Designing a minibinder against an SRPBCC family protein

The starting design is a 63-residue minibinder with three helices, set against an SRPBCC family protein from Colwelliaceae.

Starting design: MLSEKDKKLIKRLLKYAVKNGIITEDEKDEIYRALDKGDDDESGRKALEALVKFVQNDDEFDA

Target: MVNVDVVQEIAAGASDVSKILLDHQNAGLFFDAKFIVAKTADDGEIFGGKGAIRTLNVAGVKFSEQILIANSSHIRYAIIGDRPLRGHQGNIYLDEQNPALTSVRYTIVCQAPKWLPDKLVEFLLSQAMKKALVKINQHFLALAS

Structure prediction before any mutation:
């Protein structure tokens, strides 16, 4: 079982951080993937929120994710189906310390592909998610300067 | 099919992972064998390639 759990402080309020994370069309600015919005959020939901479906292309591997929970303190999403990862669920918790600072905790649970060690997949996903959160922080730091 | 560039990235990743105790030498050898023999699990190879690309910029793997 893969268990990713990374923390990053981001120099912005939780509402602003959440909006960046839910702007799926532009997620490629922070995550190393191409994103296409396959379905917009359900009626009555916030932009990019619950029910939205995004299709990712990561080095030729295409898969889709659905947003299951979305507000200014919590985003949950999961891969639709069981490829490339099985039992996948991602959660992003946003804990606003003040209007200019949010502690973000990013967790992922899944099953590694058959012949790949769980710890290798966990390490690679952890590095990828930490890298993306650092880029988001740099984005907000640049805005404040 | 894995490009030569992708093979180099994977090899550097695996050496780094062994050096830092993330995987064992035996686990590294099993991954090499799966990649070389063309194990029928193509999706596993593509998943590894995709994960390596997520980490981007391989300077961290030489430390």
């Amino acid at each position: 079982m893969v268990n990713v759990d990374v923390v990053q402080e981001i120099a912005a309020g939780a509402s602003d951080v959440s909006k960046i994370l839910l702007d799926h069309q532009n997620a490629g600015l922070f995550f190393d993937a191409k994103f296409i919005v396959a379905k917009t959020a359900d009626d009555g939901e916030i932009f990019g929120g619950k029910g939205a479906i995004r299709t990712l292309n990561v080095a030729g591997v295409k898969f889709s994710e659905q947003i299951l929970i979305a507000n200014s303190s919590h985003i949950r999403y999961a891969i639709i189906g069981d490829r490339p990862l099985r039992g996948h669920q991602g959660n992003i918790y946003l804990d606003e310390q003040n209007p200019a600072l949010t502690s973000v905790r990013y967790t992922i649970v899944c099953q590694a592909p058959k012949w790949l060690p769980d710890k290798l997949v966990e390490f690679l996903l952890s590095q990828a998610m930490k890298k993306a959160l650092v880029k988001i922080n740099q984005h907000f730091l640049a805005l404040a300067s | 099919m894995l490009s030569e560039k992708d093979k180099k990235l994977i090899k550097r990743l695996l050496k780094y992972a062994v050096k830092n105790g993330i995987i064992t030498e035996d686990e590294k050898d099993e991954i090499y064998r799966a990649l070389d023999k063309g194990d029928d699990d193509e999706s596993g190879r593509k998943a590894l390639e995709a994960l390596v690309k997520f980490v981007q910029n391989d300077d961290e793997f030489d430390a």

Binder helix 1 meets F123 and L124 on a target helix, and binder helix 2 lies along the target loop bearing W115 and P117. Helix 3 spans both regions and reaches target D32, V58 and V61.

Nothing here has been measured: all structures and outcomes come from computational prediction. Each candidate adds binder mutations to the running best, initially the starting design, and is compared with it.

What do E30R, A34E and R45K do together? E30 has no stable target contact, while A34 and R45 lie against target W115.

Prediction: Affinity increases, and this becomes the running best. E34 and K45 stay against W115, and R30 hydrogen-bonds to its backbone. That bond may help anchor the loop, though no mutation is tested alone.

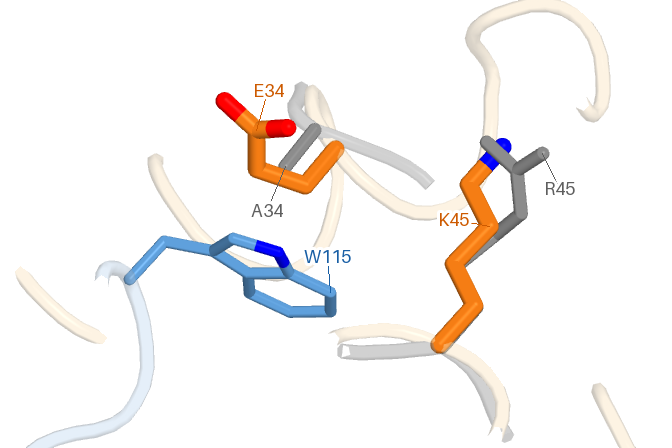
A34E and R45K beside target W115, with old side chains gray, new ones orange and target residues blue. In every panel, a dashed line is a polar contact in that particular model; a bond that most other predictions lack is treated as absent in the text.

How do L14Y and A47R fare? L14 grazes target L120, and A47 grazes target P84 and P113.

Prediction: The pair is very harmful, and the binder cannot be placed reliably. Either larger, more polar side chain may fit poorly beside these nonpolar residues.

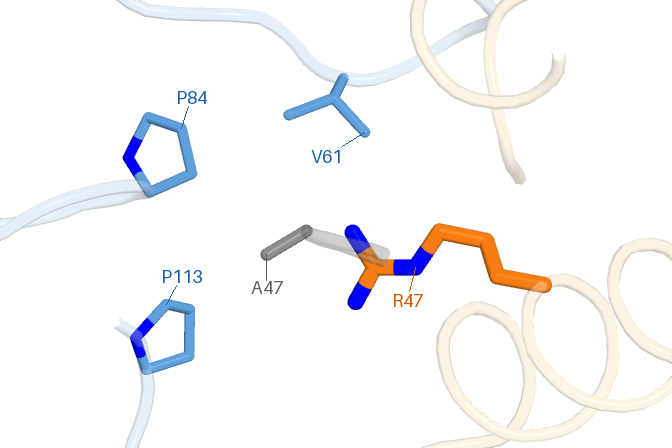
A47R laid onto the earlier pose, near target V61, P84 and P113.

What about L14F, I22V and F54Y? L14 skims target L120, I22 meets target K119 and F123, and F54 nestles among target F31, D32, V58, A128 and M129.

Prediction: Affinity decreases sharply, with no dependable pose. Tyrosine's hydroxyl may be unwelcome in a mostly nonpolar pocket, but the other mutations could be responsible.

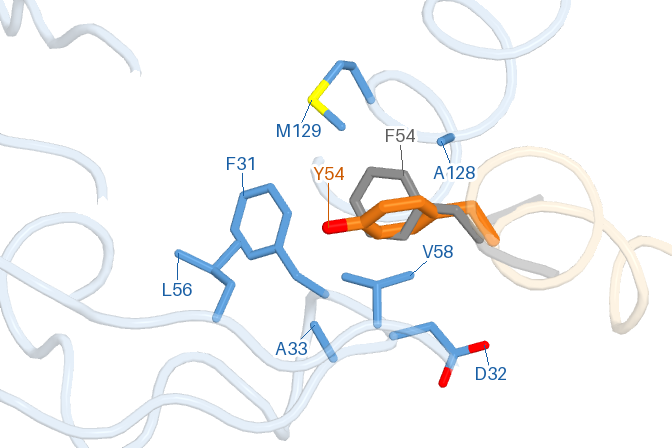
F54Y among target F31, D32, V58, A128 and M129.

Does a charge reversal, E27K, matter? E27 rests against target P117.

Prediction: It is harmful. K27 still meets P117, so the contacts do not explain the decline.

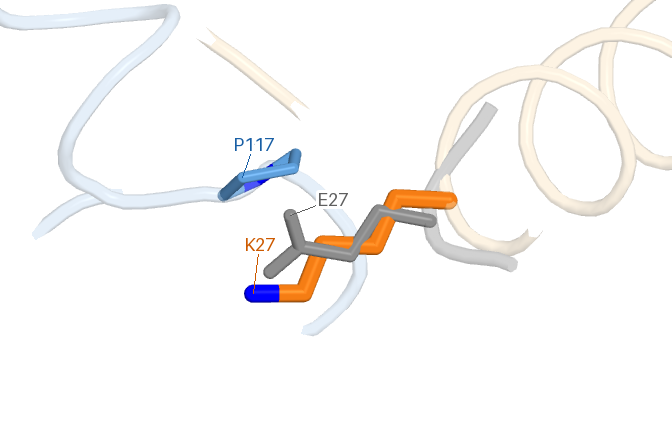
E27K beside target P117.

What follows from E27R, R30V and D41Q? E27 touches target P117, R30 bonds to the backbone of target W115, and D41 has no lasting contact at this stage.

Prediction: A large decrease in affinity follows, and the pose becomes uncertain. Valine cannot make arginine's side-chain hydrogen bond, and position 27 again turns positive; either may contribute.

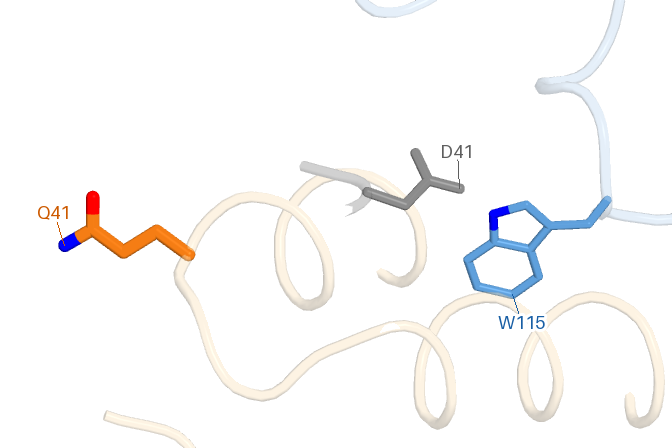
D41Q laid onto the earlier pose, near target W115.

How does the interface respond to A17I, A47V and V52Y? A17 only brushes target L120, A47 target P84 and P113, and V52 target L124.

Prediction: Affinity decreases. I17 now presses against L120 and F123, and V47 against P84, P113 and L116, while Y52 finds no steady partner. Binder L13 and Y16 lose their contacts with target L124 and F123, suggesting that the added bulk displaces existing packing.

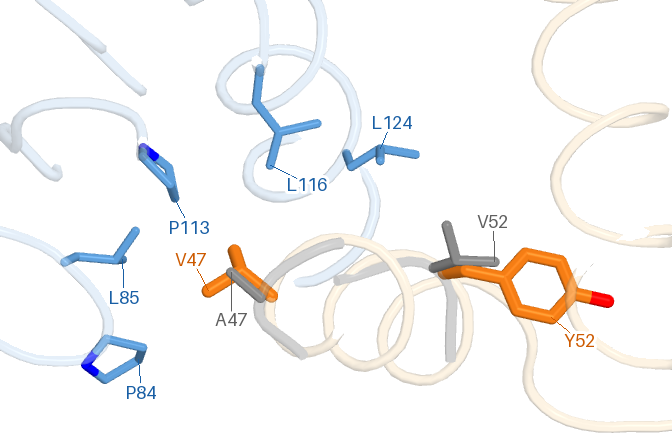
A47V and V52Y with target P84, P113, L116 and L124.

What happens with V55G and Q56M? V55 sits against target L124, Q127 and A128, while Q56 lightly touches target D32 and K131.

Prediction: The pair is helpful and is carried forward. G55 only skims the target helix, M56 settles against F123 and L124, and the backbone of binder F54 gains a hydrogen bond to target K131. Glycine may let the end of helix 3 rearrange, bringing methionine to this nonpolar patch.

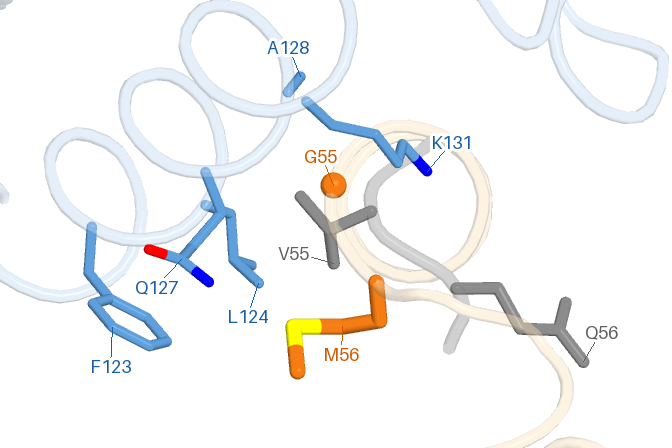
V55G and Q56M along target F123, L124, Q127, A128 and K131.

What does L13F do alone? L13 contacts target L124.

Prediction: Affinity increases, so F13 joins the running best. The ring reaches target L120 and F123 as well as L124, and binder I22 trades target K119 for L120. The broader side chain probably covers this hydrophobic helix face more fully.

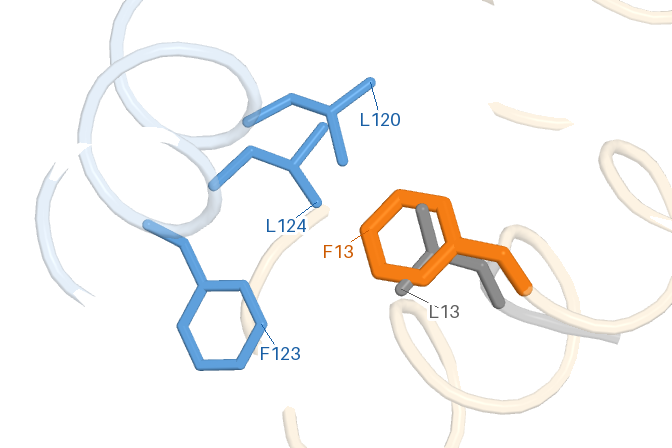
L13F against target L120, F123 and L124.

Where do F13W, I23A and A50K lead? F13 covers target L120, F123 and L124, I23 meets target P117 and L120, and A50 faces target V58 and V61.

Prediction: They are strongly harmful, leaving the binder's placement unresolved. An oversized ring, lost isoleucine packing or a charge beside two valines could each be the cause.

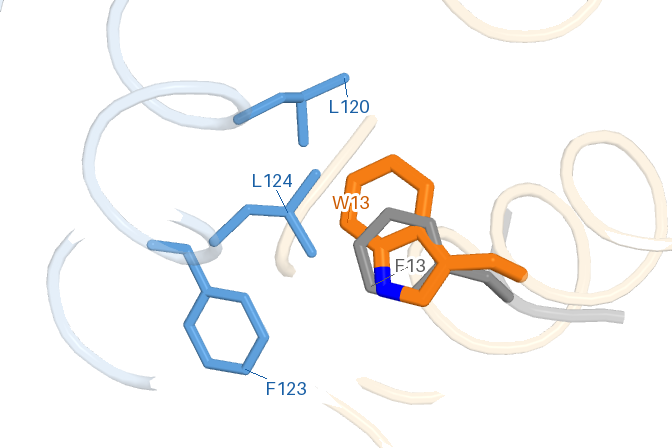
F13W with target L120, F123 and L124.

What is the effect of D41F and G55E? D41 now hydrogen-bonds to target W115, and G55 lies lightly along target L124, Q127, A128 and K131.

Prediction: Affinity falls steeply, and no trustworthy pose emerges. Phenylalanine cannot keep aspartate's hydrogen bond, and glutamate may crowd the target helix.

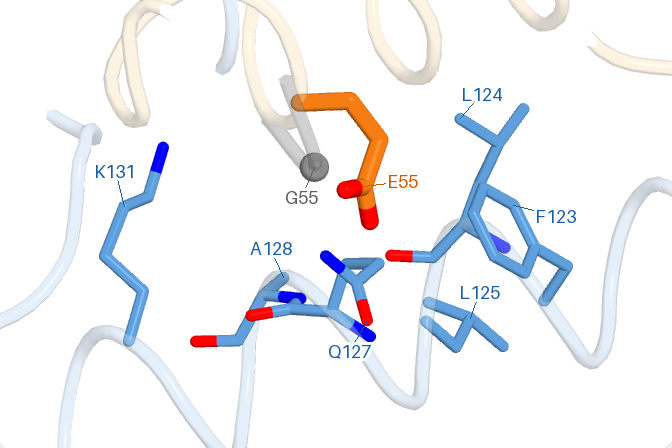
G55E laid onto the earlier pose, near target L124, Q127, A128 and K131.

And E27D with K53E? E27 lies against target P117, and K53 against target A59.

Prediction: The pair is harmless but brings no gain, so the running best stands. Both contacts persist, suggesting that the one with A59 does not need a positive charge.

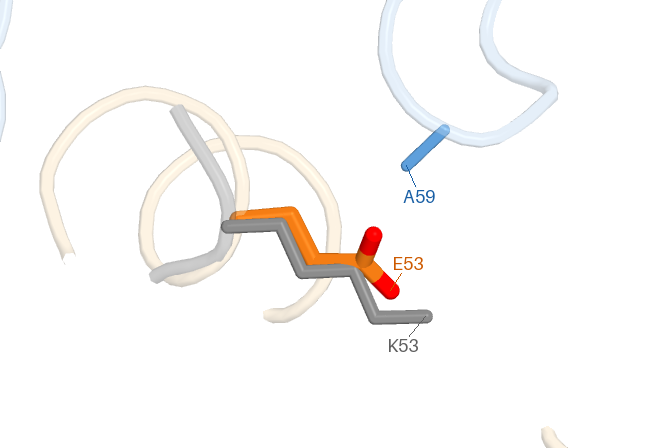
K53E beside target A59.

How do E27Q, D40R and K53R compare? E27 and K53 again start at target P117 and A59, while D40 has no regular partner on the target.

Prediction: Together they are helpful, and all are kept. Q27 and R53 retain the same partners and R40 gains none, so the contacts leave the improvement unexplained.

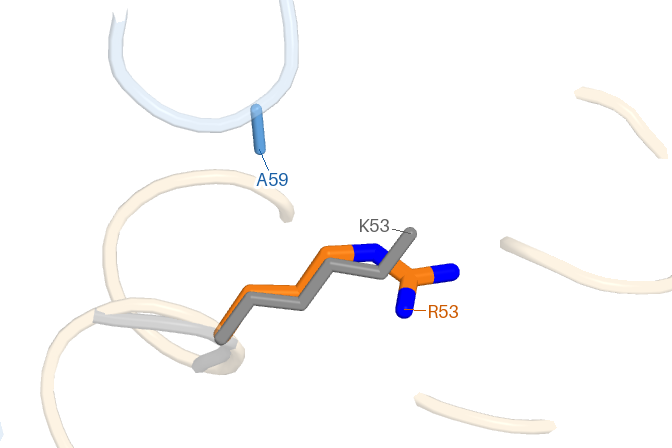
K53R beside target A59.

What comes of L48Y? L48 sits against target W115 and L116.

Prediction: This single mutation is very harmful. Y48 keeps both contacts and adds target L120, while binder L35 gains target W115 and binder F54 loses target L125. The larger, hydroxyl-bearing ring may disturb how helix 3 sits, despite touching more of the target.

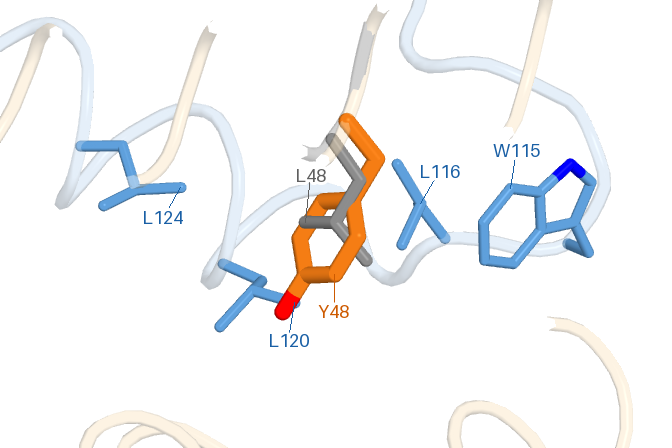
L48Y among target W115, L116, L120 and L124.

What if G55V restores the original valine? G55 makes only glancing contact with target L124, Q127, A128 and K131.

Prediction: Affinity decreases. V55 rests against L124, Q127 and A128, but binder A50 loses target V58 and V61, and binder L51 loses target V121. Valine seems to lever helix 3 away, and this isolated reversal shows glycine is favored in this setting.

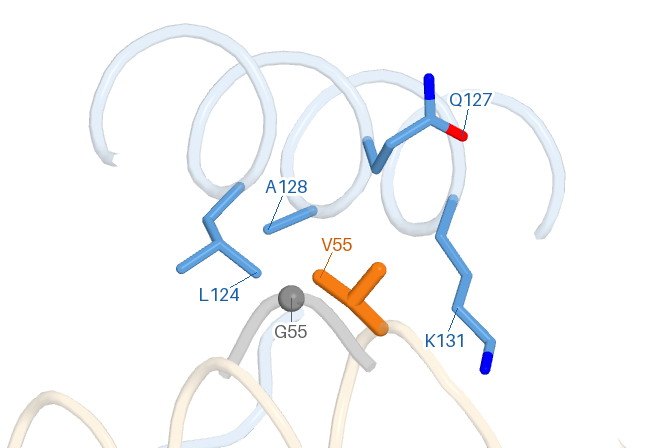
G55V with target L124, Q127, A128 and K131.

What do I22L, R30Y and M56R bring? I22 touches target L120 and F123, R30 now leans on target W115, and M56 covers target F123 and L124.

Prediction: The combination is harmful. L22 keeps only F123, Y30 stays on W115, and R56 gives up methionine's packing, gaining a backbone hydrogen bond to K131. Binder G55 gains a backbone bond to target Q127, but binder D41 and K45 lose W115. The new bonds apparently do not repay these losses.

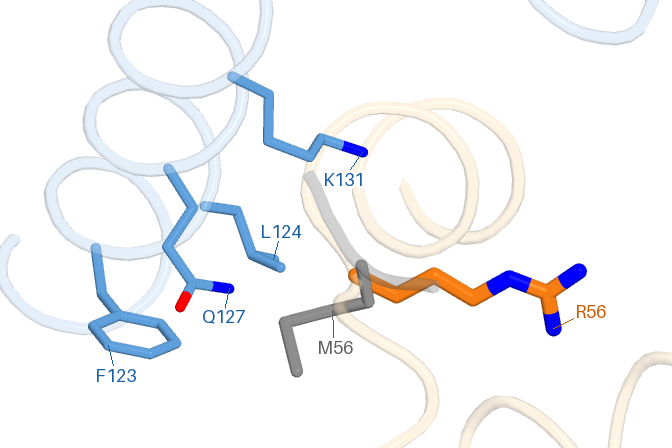
M56R near target F123, L124, Q127 and K131.

What results from Y16L, R53I and F54K? Y16 meets target F123 and R53 meets target A59. F54 sits among target F31, D32, V58, L125, A128 and M129, its backbone bonded to K131.

Prediction: Affinity decreases greatly, and the binder adopts a different pose. L16 touches target L124, while I53 and K54 have no stable contacts. Putting a charge in place of the pocket-filling ring is a plausible cause, though it is not isolated.

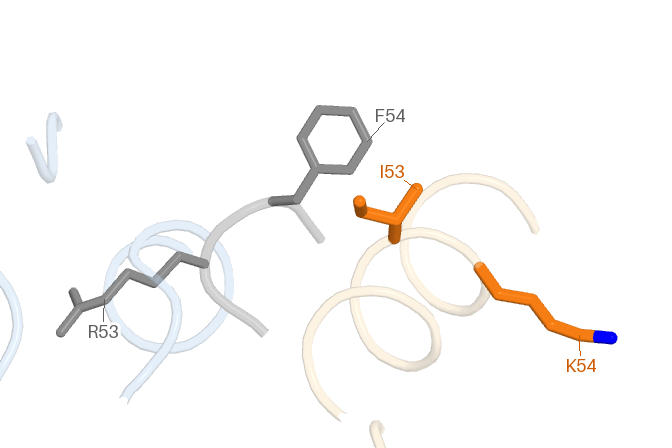
F54K and R53I, with the old binder laid onto the new pose and no target residue close enough to draw.

The overall best carries L13F, E27Q, E30R, A34E, D40R, R45K, K53R, V55G and Q56M. Its modelled interface is confident, and its predicted affinity is far higher than the starting design's.

Final design: MLSEKDKKLIKRFLKYAVKNGIITEDQKDRIYRELDKGDRDESGKKALEALVRFGMNDDEFDA

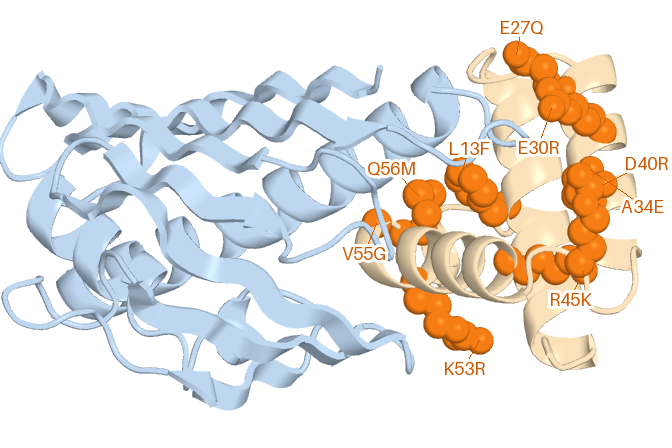
The final complex, target pale blue and binder pale orange, with side chains that differ from the start as orange spheres.

What does this target want from a binder? The predictions favor hydrophobic cover for its L120, F123 and L124, supplied by binder F13, Y16, I22, I23, L51 and M56, with phenylalanine preferred to leucine at 13. Around target W115 and L116, they favor aliphatic I31 and L48, accompanied by R30, E34, K45 and a hydrogen bond from D41. Binder F54 fills the pocket by target F31, V58 and M129, small A50 faces target V58 and V61, and glycine at 55 appears to let helix 3 sit close.

The predictions argue against lysine at binder position 27, tyrosine at 48 and valine at 55. Replacing F54 or putting charges at 47, 50, 55 or 56 also looks risky, though that evidence comes only from combined mutations. Extra bulk is best avoided wherever it costs existing packing.